# Fitting an antibody to a surface of rings and charges

How does an antibody cover exposed aromatic rings without stranding the charged groups beside them? Burying a ring is usually favorable, but taking water away from a lysine or glutamate is costly unless a polar partner replaces it. This site poses both problems, with a glutamate-bearing helix next to loops rich in tyrosine, histidine and lysine.

The target is a dinitrogenase iron-molybdenum cofactor biosynthesis domain-containing protein from Methanomassiliicoccales, and the binder is an antibody Fv. All structures and outcomes here come from a structure prediction model, and real binding may differ.

Target sequence: MEADKPRMTLDGYYHWISVNGERYEMDVIIHRDGSVTERFEELSIPYKYGFHIPLSEAELDFLKQEKPKKVIIGCGYKGMMDLTLGAKEFMKSFDYVAKTTQDAIQIINEGKEQDFVAIMHVKC

Starting antibody: VH: EVQLQQSGVELVRAGSSVKMSCKASGYTFILYNMNWVKQRPGQGLEWIGYNNPANGVATYNEKFKGKTTLTVDKSSNTAYMQLRSLTSEDSAVYFCAREGYRLSNGALIYWGQGTTLTVSS VL: DIQMTQIPSSLSASLGDRVSISCRASQDIYEDLNWYQQKPDGTIKLLIYFADKLHSGVPSRFSGSGSGTDYSLTISNLEQEDIATYFCQQFDYDTITFGGGTKLEIK

Computed backbone of the complex, before any changes:
């Protein structure tokens, strides 16, 4: 029967990401069902250091509901988005990768895993 | 409405220290870095540094290390800047400025009215 | 440290004119450049962030552009209230640096 499903097609450059042709100029979540919403980065503001808002455990609770096989984290085109210690602890329950956003785009485009959530930082 | 209210004009003699304040209202104080900026008469803007009110840690422009101390008092939503060993080069208007939410590319969205410091010999 | 060169240092123009102010960085700053207006009374406001994004409440006659090392602020249809000094400002993930400023006067 159907062996391959259409892969998501992503593209991006500093300050934006395109998901299946739709452009986003802010950080996004690509949900397990393929829908795209804005990252709730404001929940991580209390963890800010310097000018950098990390990905904190406060943003991750939705993963308990979605239960994806893999989580893909794009840490910015310069790789400067850190995970807080609490986020790293939270993510131990998941199979995840944290890469630059360019590398995360490449992983998604290769399509080896279709059951995923992605959190994509589009700045530095 | 976000407001940053700075302390009044300071006239101080060379060699002494001064501490000026920036009282914040209209937002959750600990969520945003408070920056400080110097402007000498007829000149441009110089970034001094910021304080993260969530943990009290300050970061300084290298030029101002040793000259300034940035602190916060969370209970009064107030940021402070202390200048030490004052000289005439310290005579300036000093602004506090809060970073922007979602604009965290170093944009300074809310500014205080400035505190004028005059250092006399 | 990144150096910012802002040109011109002063500018005189007529009401209704279109003017542009240039800001050049010593290296690529990846559009992390903001523009500020300082009125004669000393008050400072953010105009433009991330090179070309208009801050809320700023009149649309202000616009920003640029990439790499070269950026500009354009003011169309100058009004009396635009008398001010304009500053660009860069962000290099660690520090903030301002341009030298451009004082705008109306003839």
């Amino acid at each position: 029967m159907e062996a391959d499903k259409p892969r998501m097609t992503l593209d991006g450059y500093y300050h934006w990401i395109s998901v299946n042709g739709e452009r986003y100029e802010m950080d996004v979540i690509i949900h397990r069902d393929g829908s795209v919403t804005e990252r709730f980065e404001e929940l991580s503001i209390p963890y800010k250091y310097g000018f950098h808002i990390p990905l904190s455990e406060a943003e991750l609770d939705f993963l308990k509901q979605e239960k994806p096989k893999k989580v893909i984290i794009g840490c910015g085109y310069k790789g400067m988005m850190d995970l807080t210690l609490g986020a790293k602890e939270f993510m131990k329950s998941f199979d995840y990768v944290a890469k630059t956003t360019q590398d995360a785009i490449q992983i998604i485009n290769e399509g080896k895993e279709q059951d995923f959530v992605a959190i994509m930082h589009v700045k530095c | 409405e976000v407001q940053l209210q700075q302390s009044g004009v300071e006239l101080v003699r060379a060699g002494s220290s001064v501490k000026m304040s920036c009282k914040a209202s209209g937002y959750t104080f600990i969520l945003y870095n408070m920056n400080w900026v110097k402007q000498r008469p007829g000149q441009g803007l110089e970034w001094i540094g910021y304080n993260n009110p969530a943990n009290g840690v300050a970061t300084y422009n290298e030029k101002f290390k040793g000259k300034t101390t940035l602190t916060v008092d969370k209970s009064s939503n107030t940021a402070y800047m202390q200048l030490r060993s004052l000289t005439s080069e310290d005579s300036a208007v000093y602004f506090c400025a809060r970073e922007g939410y979602r604009l965290s590319n170093g944009a300074l969205i809310y500014w205080g009215q400035g505190t004028t410091l005059t250092v006399s010999s | 440290d990144i150096q910012m060169t802002q040109i011109p240092s002063s500018l005189s123009a007529s009401l209704g004119d279109r003017v542009s102010i240039s800001c050049r960085a010593s290296q690529d700053i990846y559009e992390d450049l903001n523009w500020y207006q300082q009125k004669p009374d000393g008050t400072i406001k953010l105009l433009i962030y991330f090179a070309d994004k208009l801050h809320s409440g700023v009149p649309s006659r202000f616009s920003g552009s640029g990439s790499g090392t070269d950026y500009s602020l354009t003011i169309s249809n100058l009004e009396q209230e635009d008398i001010a000094t304009y500053f660009c400002q860069q962000f290099d993930y660690d520090t903030i640096t301002f341009g030298g400023g451009t004082k705008l006067e109306i003839k």

Numbering runs sequentially along each chain, and antibody residues are marked heavy or light. Each candidate is made from, and compared with, the best design so far, called the incumbent.

## Heavy Arg102 to Lys, light Phe91 to Ala and light Tyr93 to Lys

Q: What happens when CDR-H3 swaps one positive residue for another and CDR-L3 gives up two rings?

A: Together, heavy Arg102 to Lys, light Phe91 to Ala and light Tyr93 to Lys are predicted to be helpful, and all are carried forward. Heavy Lys102 keeps the salt bridges to target Glu38 and Glu42 and adds a backbone hydrogen bond to target Lys123. Light Ala91 still rests against target Phe51.

Light Tyr93 hydrogen bonds with target Tyr14 and His52 and lies against Lys78, Met80 and Cys124. Lysine trades all this for a backbone-to-backbone bond with target Phe51. Elsewhere, heavy Asn52 gains a bond to the backbone of target Ile45. No single mutation can take the credit.

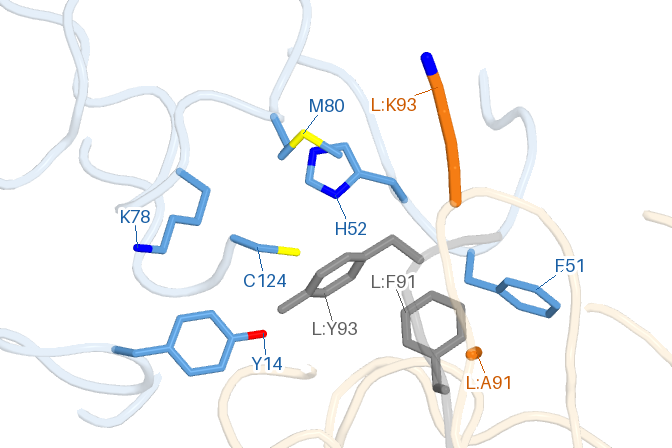
Light Tyr93 to Lys and Phe91 to Ala, with old side chains in gray, new ones in orange, and target residues including Tyr14, Phe51 and His52 in blue. These views use one predicted model apiece and draw its polar contacts as dashes; the discussion ignores those that don't recur across predictions.

## Light Thr95 to Ser

Q: Does a single methyl group in CDR-L3 matter?

A: Light Thr95 to Ser is disfavored by the calculation, so threonine stays. It only grazes target Phe51, and the candidate cannot be placed reliably on the target, which leaves the loss unexplained.

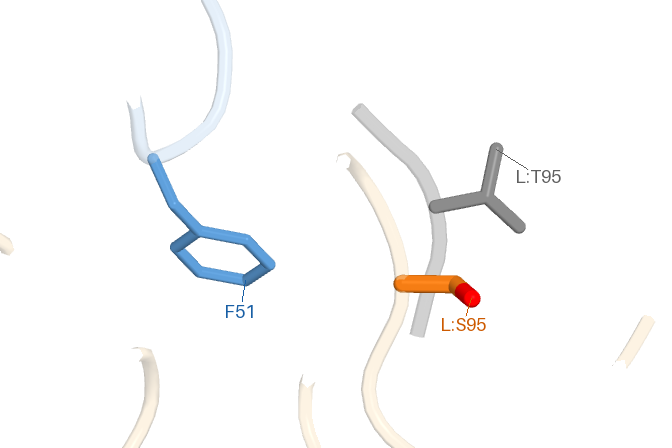
Light Thr95 to Ser beside target Phe51.

## Light Lys53 to Ser

Q: What if a long, charged side chain in CDR-L2 becomes short and neutral?

A: Light Lys53 to Ser is predicted to be very damaging, and the incumbent stands. The lysine makes only marginal contact with target Glu25 at this stage, although the pair forms a salt bridge in the starting design. Losing that attraction may be the cause, but the candidate has no dependable modelled complex to confirm it.

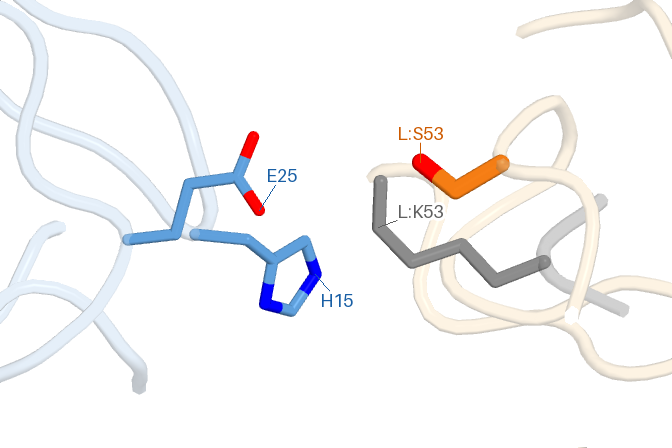
Light Lys53 to Ser with target His15 and Glu25.

## Heavy Asn33 to Ser

Q: How does a smaller polar residue fare in CDR-H1?

A: Heavy Asn33 to Ser is a predicted gain and joins the incumbent. Asparagine presses against target Lys48, whereas serine just brushes it. Heavy Ala54 now meets target Ile45 and heavy Val57 meets target Tyr49, though light Lys93 loses its backbone bond with target Phe51. The extra room may let neighboring CDR-H2 settle closer.

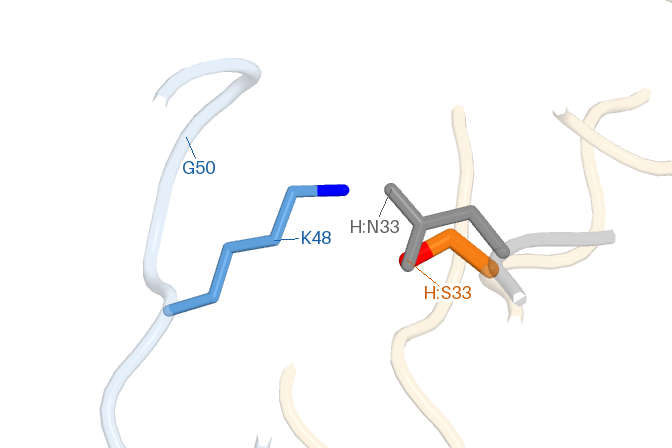
Heavy Asn33 to Ser with target Lys48 and Gly50.

## Heavy Ala54 to Val and light Ile96 to Phe

Q: What comes of enlarging two nonpolar side chains at the interface?

A: Heavy Ala54 to Val with light Ile96 to Phe is expected to reduce affinity sharply, and neither is kept. In the incumbent, the alanine sits against target Ile45 and Pro46, and the isoleucine against target Phe51. Added bulk could crowd either spot, but the candidate's placement is uncertain and the two effects cannot be separated.

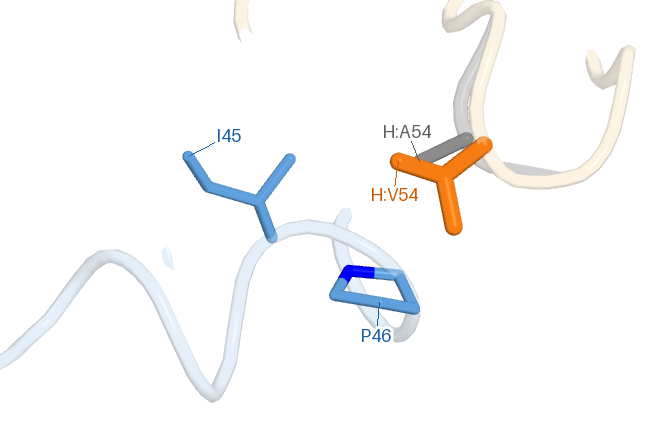
Heavy Ala54 to Val, laid onto the earlier design's pose, with target Ile45 and Pro46.

## Heavy Met34 to Ile and heavy Gly100 to Asn

Q: Do positions in CDR-H1 and CDR-H3 with no steady target contact make a difference?

A: The calculation strongly favors heavy Met34 to Ile with Gly100 to Asn, making this the new incumbent. Neither new residue holds a steady contact either, but others shift. Heavy Glu99 comes against target Phe51, and backbone hydrogen bonding to target Lys123 passes from heavy Lys102 to heavy Tyr101 and Leu103. Light Asp32 and Phe50 lose contacts with target Tyr14.

Replacing glycine restricts a backbone, and isoleucine can alter packing beneath a loop, so the benefit may come from loop shape. Either mutation, or both, could be responsible.

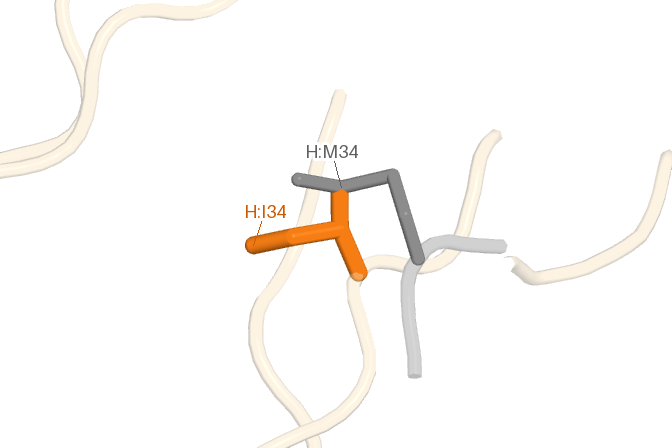
Heavy Met34 to Ile, with no target residue close enough to be drawn.

## Heavy Lys102 to Asp

Q: What does reversing a charge in CDR-H3 do?

A: Heavy Lys102 to Asp brings a large predicted loss, so lysine remains. The salt bridge to target Glu38 disappears, and aspartate merely skims target Lys123. Heavy Asn105 also loses its hydrogen bond to that lysine, and light Tyr30 leaves target Cys124. Both arginine and lysine pair with target glutamates from here, suggesting that this acidic patch suits a positive charge.

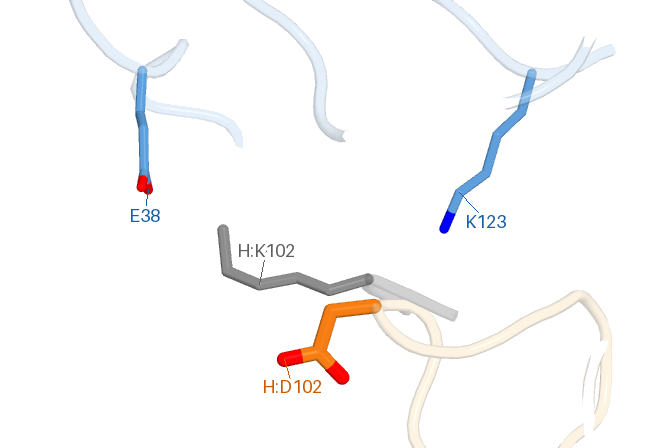
Heavy Lys102 to Asp with target Glu38 and Lys123.

## Heavy Leu31 to Phe and heavy Asn52 to Tyr

Q: How do aromatic rings fare beside the target's helix?

A: Heavy Leu31 to Phe plus Asn52 to Tyr is predicted to be very harmful, and the pair is dropped. Phenylalanine touches target Ile45 as leucine does, while tyrosine keeps the bond to that residue's backbone and also leans on target Lys48. However, heavy Ala54 loses target Ile45 and Pro46, and heavy Trp47 loses target Phe51. One or both rings may prop the neighboring surfaces apart.

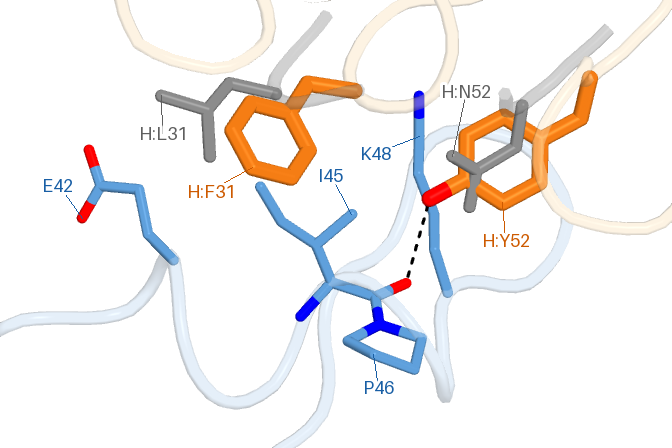
Heavy Asn52 to Tyr and Leu31 to Phe with target Glu42, Ile45, Pro46 and Lys48.

## Heavy Ser33 to Asn

Q: With the surrounding loops changed, how does the original residue compare?

A: Heavy Ser33 to Asn is strongly disfavored by the calculation, and serine is retained. In this incumbent, serine hydrogen bonds to target Lys48, while asparagine only rests against it. Heavy Glu99 also loses its contact with target Phe51, heavy Asn105 with target Lys123, and light Tyr30 with target Cys124. Once again, the smaller residue appears to fit better.

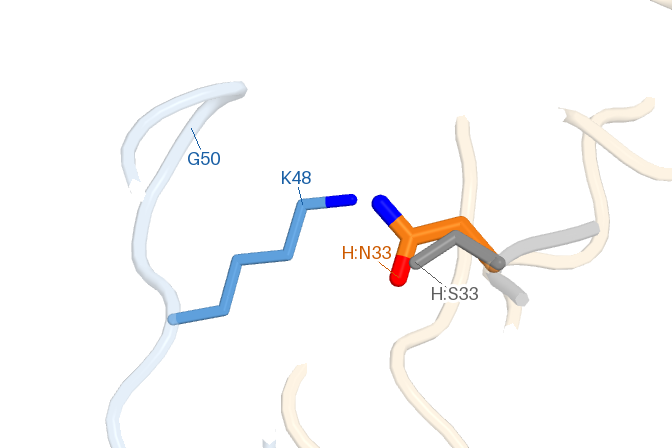
Heavy Ser33 to Asn with target Lys48 and Gly50.

## Heavy Ile109 to Asp

Q: What if a nonpolar residue near the base of CDR-H3 turns acidic?

A: Heavy Ile109 to Asp is expected to enhance affinity and is adopted. Neither side chain has a persistent target contact, but heavy Tyr50 gains a hydrogen bond to target Lys48. The effect is presumably indirect, and the contacts do not show how it arises.

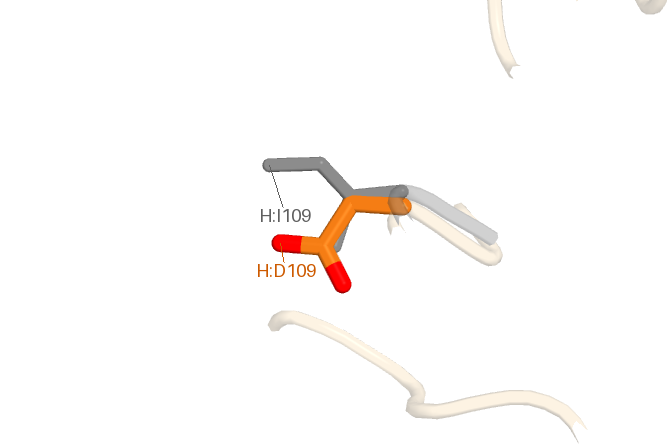
Heavy Ile109 to Asp, with no target residue near enough to appear.

## Light Ile96 to Leu

Q: Does it matter where this CDR-L3 side chain branches?

A: Light Ile96 to Leu is predicted to be tolerated, with essentially no change, so the incumbent keeps isoleucine. Both isomers lie against target Phe51. Heavy Asn55 and Val57 gain contacts with target Lys48 and Tyr49, respectively, while heavy Tyr50 and light Tyr30 lose hydrogen bonds to target Lys48 and His15. These shifts may roughly cancel.

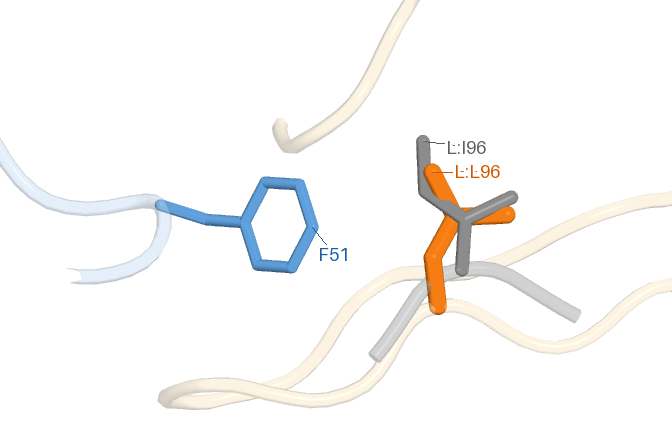
Light Ile96 to Leu beside target Phe51.

## Heavy Tyr50 to Trp

Q: What follows when a phenol in CDR-H2 becomes a larger indole?

A: A large loss is predicted for heavy Tyr50 to Trp, and tyrosine stays. Both rings cover target Gly50 and Phe51, but only tyrosine hydrogen bonds to target Lys48 and the Gly50 backbone. Heavy Ser33 picks up a bond to that lysine, yet heavy Trp47 loses target Phe51 and light Tyr30 loses contacts with target His15 and Cys124. Tyrosine's hydroxyl and smaller size probably both matter.

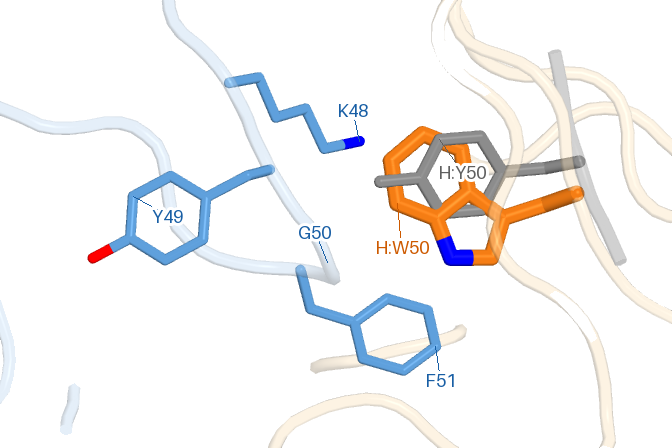
Heavy Tyr50 to Trp with target Lys48, Tyr49, Gly50 and Phe51.

## Heavy Ser33 to Ile and light Glu31 to Asp

Q: How does a branched residue in CDR-H1 combine with a shorter acid in CDR-L1?

A: Heavy Ser33 to Ile with light Glu31 to Asp is predicted to be harmful, leaving the incumbent unchanged. Isoleucine presses on target Lys48 where serine now hardly reaches it. Heavy Tyr50 loses its bond to that lysine, and heavy Ala54 leaves target Ile45.

Light Glu31 lies against target Tyr13 and hydrogen bonds with it and with target His15, whereas aspartate simply touches the histidine. Crowding on the heavy side and lost reach on the light side are both plausible causes.

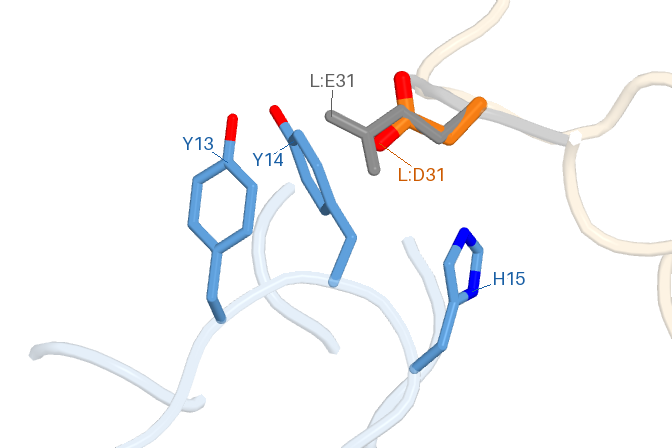
Light Glu31 to Asp with target Tyr13, Tyr14 and His15.

## Light Tyr30 to Trp

Q: What does a broader ring do in CDR-L1?

A: The calculation disfavors light Tyr30 to Trp, so it is not kept. Tryptophan preserves the packing with target Tyr14 and Lys78 but loses target Cys124 and the backbone hydrogen bond to target His15. Light Asp32 gains a bond to target Tyr14, while heavy Tyr50 loses its bond to target Lys48. The larger ring may shift how the whole antibody sits.

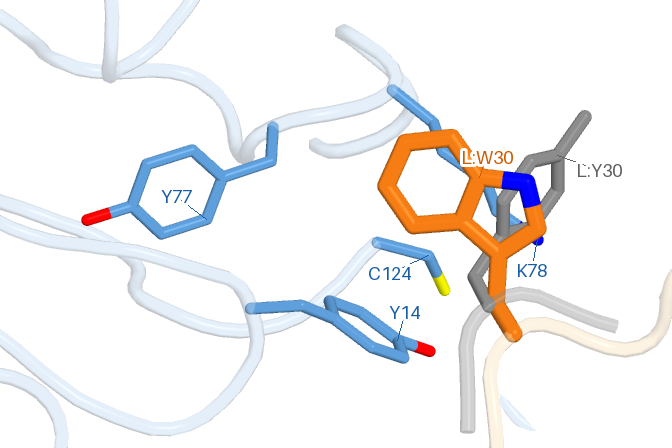
Light Tyr30 to Trp with target Tyr14, Tyr77, Lys78 and Cys124.

## The resulting antibody

The best design is the incumbent established by heavy Ile109 to Asp. It also carries heavy Asn33 to Ser, Met34 to Ile, Gly100 to Asn and Arg102 to Lys, plus light Phe91 to Ala and Tyr93 to Lys. The calculation strongly favors it over the start and models its interface with confidence.

Final sequence: VH: EVQLQQSGVELVRAGSSVKMSCKASGYTFILYSINWVKQRPGQGLEWIGYNNPANGVATYNEKFKGKTTLTVDKSSNTAYMQLRSLTSEDSAVYFCARENYKLSNGALDYWGQGTTLTVSS VL: DIQMTQIPSSLSASLGDRVSISCRASQDIYEDLNWYQQKPDGTIKLLIYFADKLHSGVPSRFSGSGSGTDYSLTISNLEQEDIATYFCQQADKDTITFGGGTKLEIK

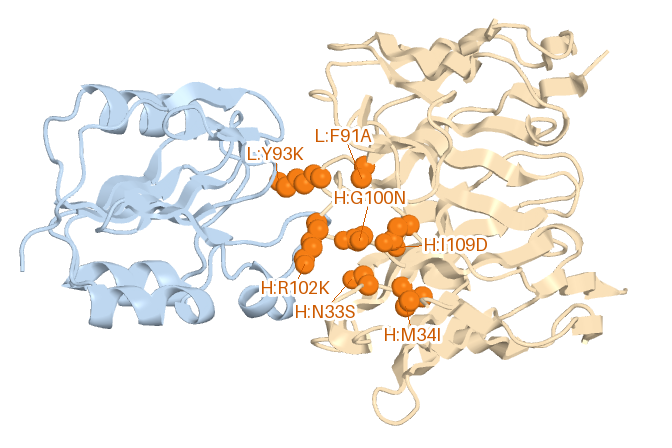
The whole final complex, with the target in pale blue, the antibody in pale orange, and side chains that differ from the start as orange spheres.

## What this target wants

The predictions favor a nonpolar enclosure for target Phe51, drawn from heavy Trp47 and Tyr50 and light Ala91 and Ile96, with leucine tolerated in place of that isoleucine. Nearby, target Lys48 appears to want polar partners and room: an acid at heavy 99, tyrosine at heavy 50 and a small serine at heavy 33. Heavy Leu31, Ala54 and Tyr101 cover target Ile45, while heavy Asn52 and Asn55 bond to the helix backbone.

On the light chain, the favored arrangement has Tyr30 against target Tyr14, Glu31 reaching target Tyr13, and Lys53 facing target Glu25. Lysine is also strongly preferred to aspartate at heavy 102, although its salt bridges do not persist in the final model. Positions without direct contacts deserve attention too, since heavy Ile34 with Asn100, and then heavy Asp109, bring predicted gains.

The calculations argue against removing the positive charges at light 53 and heavy 102, trimming light Thr95, or replacing heavy Tyr50 or light Tyr30 with tryptophan. Candidates that add bulk around target Ile45 and Lys48 are consistently disfavored, so compact side chains that preserve the polar pairings are the better predicted choice there.